Minibinder design against triosephosphate isomerase

The target was triosephosphate isomerase from Candidatus Kuenenbacteria.

Target sequence: MNHKKRLIVANWKMKLSNRESINLAEEIVDRFAGMYLNERNIEMIICPSHISLAEVGKIVDRSPIKLGVQNIFYHNTGSYTGQISPAVAHELGAEYAIIGHSEFRKYGKDTNEDVHQKIKAALDNELVPIVCVGETFDEYHDKKTEVIIIDQVTKALEDIKLKENQRIVIAYEPVWVIGSGQAIRHNIVEYIIQIIIHTTIDLDQSFADKFQVIYGGSVDEKNINDFIIGNILTGVIVGNNSLKVDSFMKIVQNIKL

Starting binder sequence: SKEDEEYIERIKSLLLRLSEDREFFERFFALLKKFFERNPGEEKDKVFERIKEFYEEVEKKLN

Every structure here was predicted, and every binding outcome was inferred from those predictions rather than measured.

Candidate 1. All told, the L18Y variant was predicted to bind the target far more weakly than the starting design. Leu18, in the binder's first helix, had packed against the target's Asn187 and Tyr191, whereas the tyrosine variant could not be placed reliably on the target. The longer, more rigid ring may not have fitted the space that leucine filled. The starting sequence remained the working design.

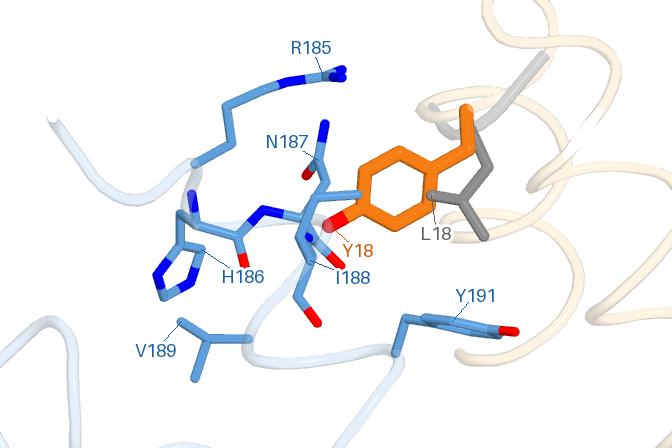
L18Y overlaid on the earlier pose near target Asn187 and Tyr191, with the old side chain gray, the new one orange and target residues blue. Only one of the repeated predictions is pictured each time, with dashes for its possible hydrogen bonds; the discussion ignores those that don't recur across predictions.

Candidate 2. Should the binder carry R10M and D21P, its affinity was expected to fall sharply. Arg10 in the first helix had rested against the target's Ile232, and Asp21, in the following loop, had formed a salt bridge with the target's Arg185. No dependable complex emerged for the variant. Proline removed that charge pairing and may have strained the loop, but the two effects could not be separated from the change at position 10. Neither replacement was kept.

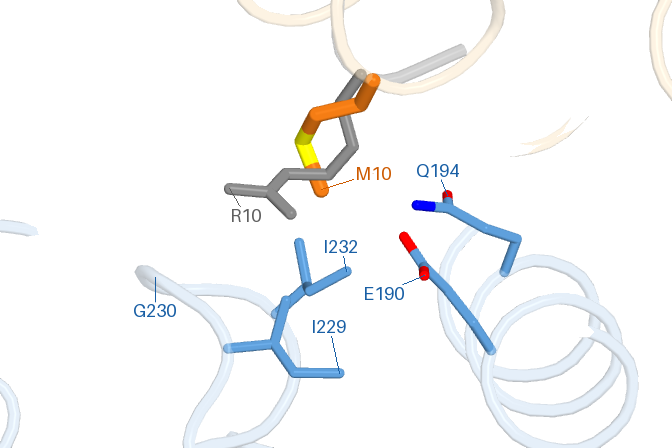
R10M overlaid on the earlier pose, with target Glu190, Gln194 and Ile232.

Candidate 3. Consider F24Y, which improved predicted binding. In the binder's second helix, Tyr24 packed against the target's Ile188 and Tyr191 just as Phe24 had, while the binder's Leu14 lost touch with target Asn187. The aromatic ring was preserved and a hydroxyl added, but no new hydrogen bond appeared, so the contacts did not explain the gain. F24Y entered the working design.

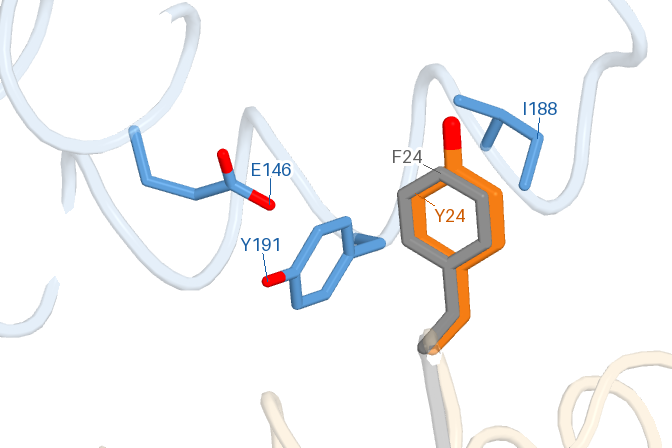
F24Y with target Glu146, Ile188 and Tyr191.

Candidate 4. The computed verdict on F28E was that binding worsened greatly. Phe28, one turn further along the second helix, had lain against the target's Tyr191 and Gln194. With glutamate there, the binder's position on the target became uncertain. Trading a broad nonpolar ring for a carboxylate probably cost packing and put a charge where it was poorly solvated. Phe28 stayed.

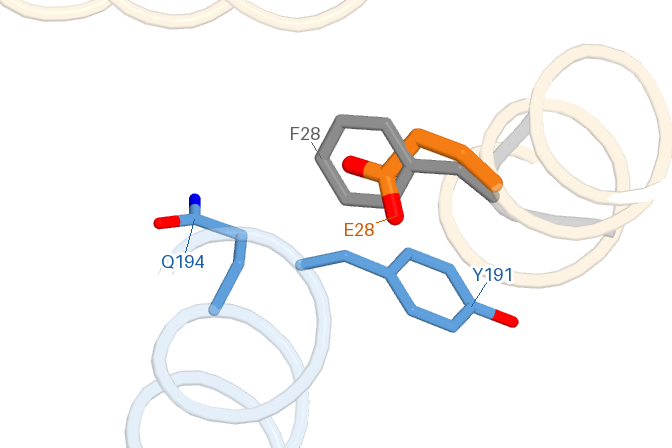
F28E with target Tyr191 and Gln194.

Candidate 5. In the presence of L31K, modelled binding appeared greatly diminished. Leu31 of the second helix had nestled against the target's Tyr191 and Ile195, and the lysine variant gave no convincing bound arrangement. This patch of the target was largely hydrophobic and probably offered little to offset burying a charged amine. The replacement was dropped.

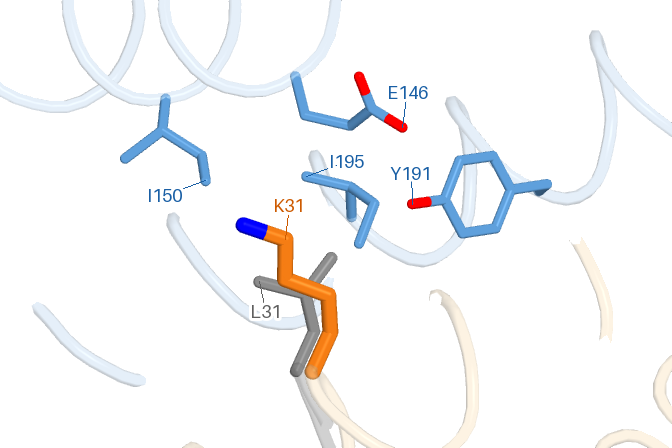
L31K with target Ile150, Tyr191 and Ile195.

Candidate 6. All told, the variant with R10S and F29Y was predicted to bind about as well as the working design. Where Arg10 had packed on the target's Ile232, serine only grazed Ile232 and Gln194. Position 29, in the second helix, made no lasting target contact with either ring. Elsewhere, the binder's Leu31 shifted from target Tyr191 to His198, and its Glu23 lost a salt bridge to target Lys143. A long side chain at position 10 seemed dispensable, at least in this pairing, but neither replacement was carried forward.

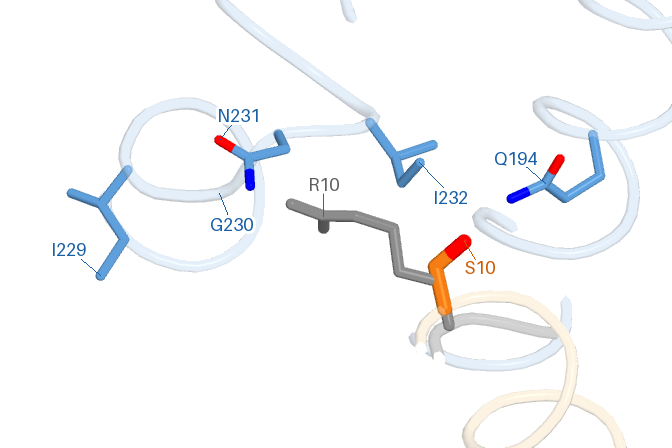
R10S with target Gln194, Ile229 and Ile232.

Candidate 7. Should the binder carry R17W, its affinity was expected to drop steeply. Arg17 in the first helix had formed a salt bridge with the target's Glu190, while tryptophan instead packed against Asn187, Ile188 and Tyr191. The binder's Arg10 took over the pairing with Glu190, its Asp21 parted from target Arg185, and its Leu31 moved from target Tyr191 to His198. The added packing apparently did not make up for the lost charge pairs and the rearranged interface. Arg17 was retained.

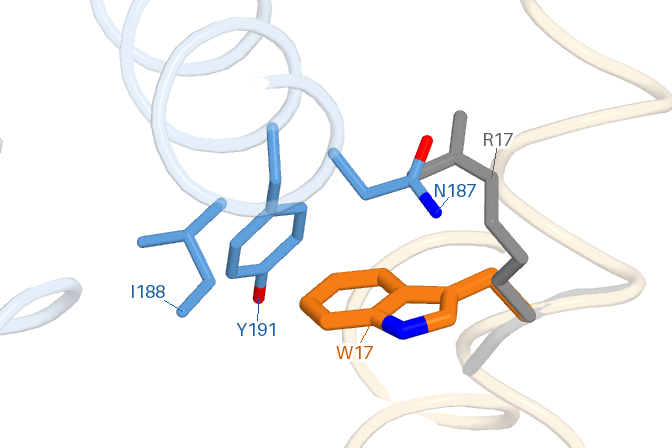
R17W with target Asn187, Ile188 and Tyr191, the old binder overlaid on the new pose.

Candidate 8. Consider R10M on its own, which made predicted binding much worse. Methionine packed on the target's Ile232 as arginine had, and the binder's Arg17 even gained a hydrogen bond to target Asn187 involving the backbone. These contacts did not account for the decline. Nor was the lost positive charge a sufficient explanation, since uncharged serine had been tolerated here alongside F29Y. The working design kept Arg10.

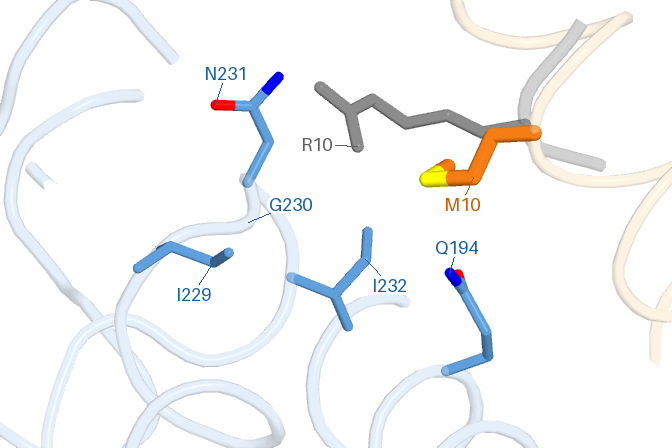
R10M with target Gln194, Gly230 and Ile232.

Candidate 9. The computed verdict on L31F was that binding improved. Leucine had touched the target's Tyr191 and Ile195; phenylalanine kept Ile195, gave up Tyr191 and reached Ile150 and His198. The binder's Glu23 also gained packing against target Lys143. The larger ring probably filled this hydrophobic patch more completely, which fitted with the poor result for lysine at the same position. L31F joined F24Y in the working design.

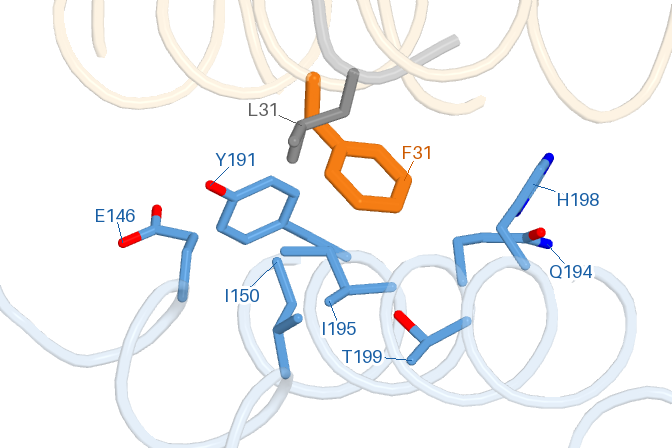
L31F with target Ile150, Tyr191, Ile195 and His198.

Candidate 10. In the presence of L18A and R27K, predicted binding appeared much weaker. Leu18 had packed on the target's Asn187 and Tyr191, and Arg27 in the second helix had formed a salt bridge with the target's Glu146. The variant had no trustworthy placement on the target. Alanine may have left a gap, and lysine kept the charge but altered its reach and geometry. Neither could be blamed alone, and both were discarded.

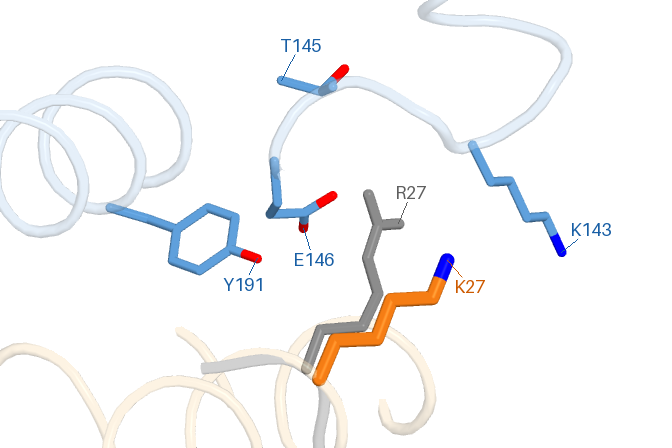
R27K overlaid on the earlier pose, with target Lys143, Glu146 and Tyr191.

Candidate 11. All told, the E59L variant was predicted to bind essentially no differently. Position 59 lay in the binder's third helix, and neither glutamate nor leucine engaged the target consistently. Exchanging a charge for a nonpolar group away from the interface seemed to matter little. The working design was unchanged.

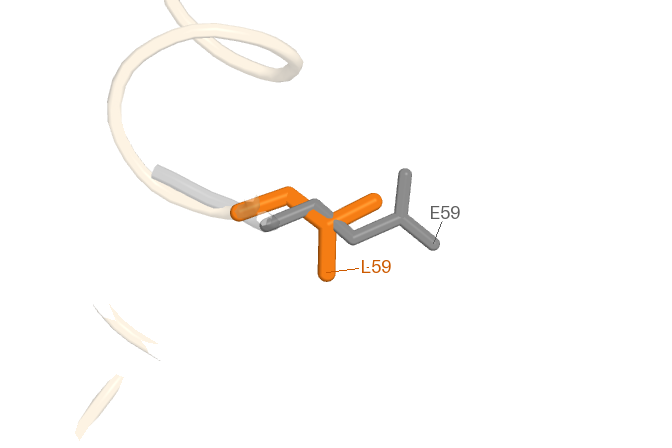
E59L, with no target residue close enough to be drawn.

Candidate 12. Should the binder carry L18Y, now alongside Tyr24 and Phe31, its affinity was expected to fall far below that of the working design. Leucine's packing against the target's Asn187 and Tyr191 again gave way to an unresolved binding mode. Together with the alanine-containing variant, this suggested that the site suited a medium-sized aliphatic side chain. Leu18 stayed.

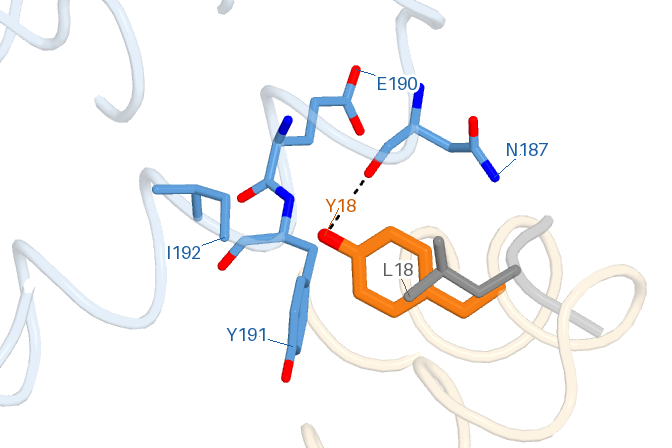
L18Y with target Asn187, Glu190 and Tyr191.

Candidate 13. Consider I11N with R17A, which greatly worsened modelled binding. Position 11 in the first helix only brushed the target's Gln194 and His198, whether isoleucine or asparagine. Ala17 still packed on the target's Asn187 but lacked arginine's hydrogen bond to it and the salt bridge to Glu190. Losing that bridge was a plausible cause, as it had been with tryptophan, although asparagine might also have destabilized the helix. Neither replacement was adopted.

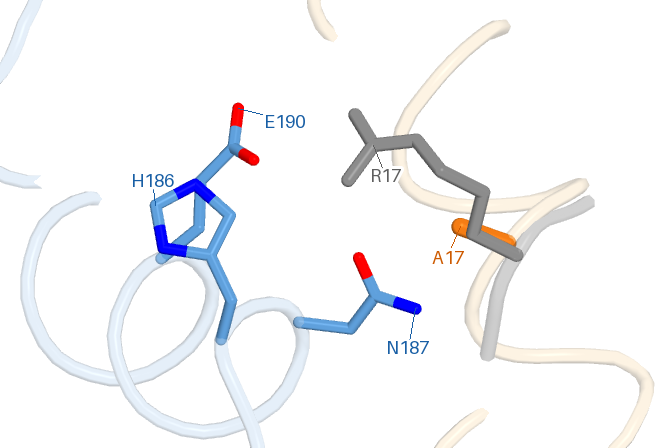
R17A with target His186, Asn187 and Glu190.

Candidate 14. The computed verdict on I8V with R27A was that binding improved. Position 8 in the first helix had no persistent target contact before or after. Ala27 gave up arginine's salt bridge to the target's Glu146 and only skimmed Tyr191, and the binder's Glu23 stopped packing on target Lys143. The contacts offered no reason for the gain, and neither replacement could take sole credit, but the Glu146 bridge was evidently not essential. Both entered the working design.

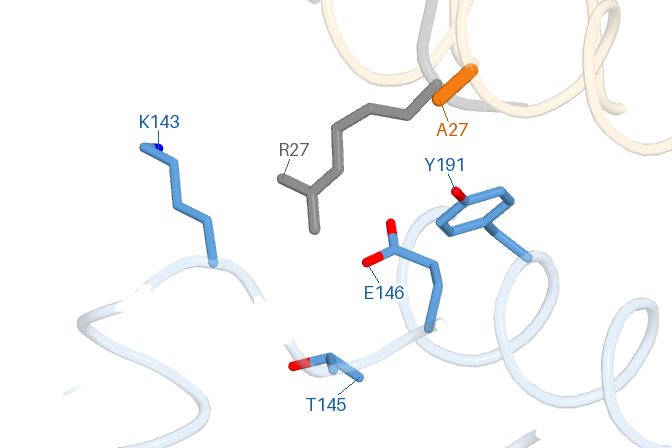
R27A with target Lys143, Glu146 and Tyr191.

Candidate 15. In the presence of D45N, predicted binding appeared about the same. Neither aspartate nor asparagine at this third-helix position held any regular contact with the target, so removing the charge probably had little bearing on the interface. Asp45 was kept.

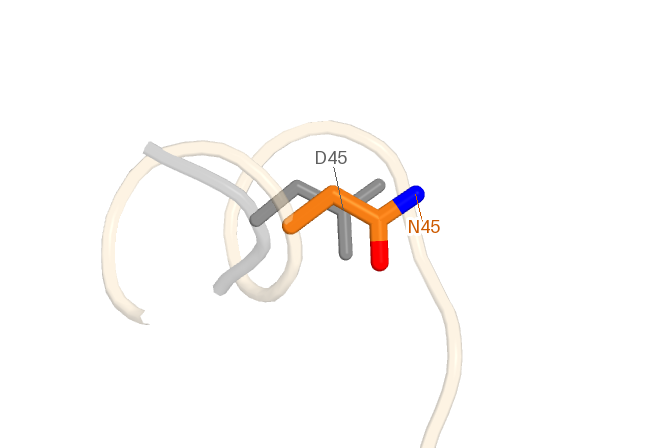
D45N, with no target residue near enough to show.

Candidate 16. All told, the A27I variant was predicted to bind much more weakly. Alanine had made only glancing contact with the target's Tyr191, and with isoleucine no credible complex was obtained. Size alone was an unlikely cause, because the longer arginine had been accommodated. Isoleucine branches next to the backbone, however, and may have crowded the interface or suited the helix less well. Ala27 remained.

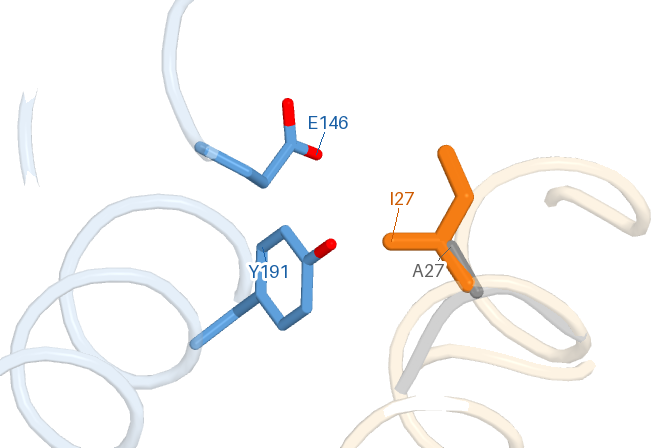
A27I overlaid on the earlier pose, with target Glu146 and Tyr191.

The best design overall was candidate 14, carrying I8V, F24Y, R27A and L31F. It was predicted to bind far better than the starting design, and its interface was modelled with confidence.

Final binder sequence: SKEDEEYVERIKSLLLRLSEDREYFEAFFAFLKKFFERNPGEEKDKVFERIKEFYEEVEKKLN

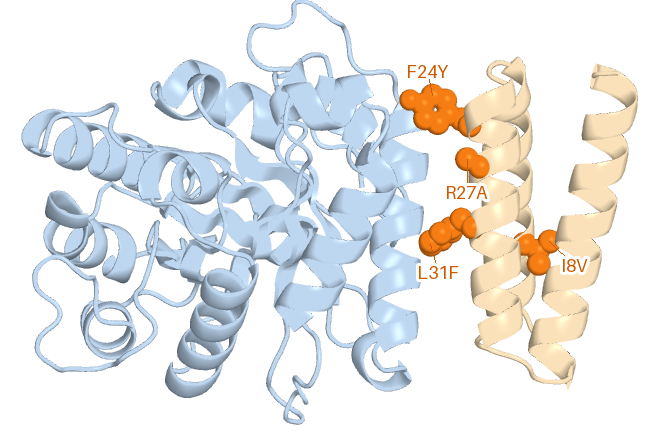
The final complex, with the target pale blue, the binder pale orange and the side chains that differ from the start as orange spheres.

The predictions favored a binder that covered the target's helical surface from Asn187 to Asp202 with nonpolar and aromatic side chains. Binder position 18 did best as leucine, against target Asn187 and Tyr191. Rings were preferred along the second helix: Tyr24 against target Ile188 and Tyr191, Phe28 against Tyr191 and Gln194, and Phe31 against Ile150, Ile195 and His198. The binder's Tyr7, Leu32 and Phe35 also gathered around target His198, and its Leu14 lay on Glu190, though these positions were never varied.

Among the polar contacts, arginine at binder position 17, paired with target Glu190, had the strongest support. The binder's Glu23 paired with target Lys143, and its Arg38 and Asn39 with target Asp202, but these were untested. Position 27 needed no bridge to target Glu146 and fared best as alanine, in combination with Val8.

The predictions argued against charged side chains at binder positions 28 and 31, tyrosine at 18, tryptophan at 17, methionine at 10 and isoleucine at 27. The replacements at 45 and 59, away from the target, made little difference to predicted binding.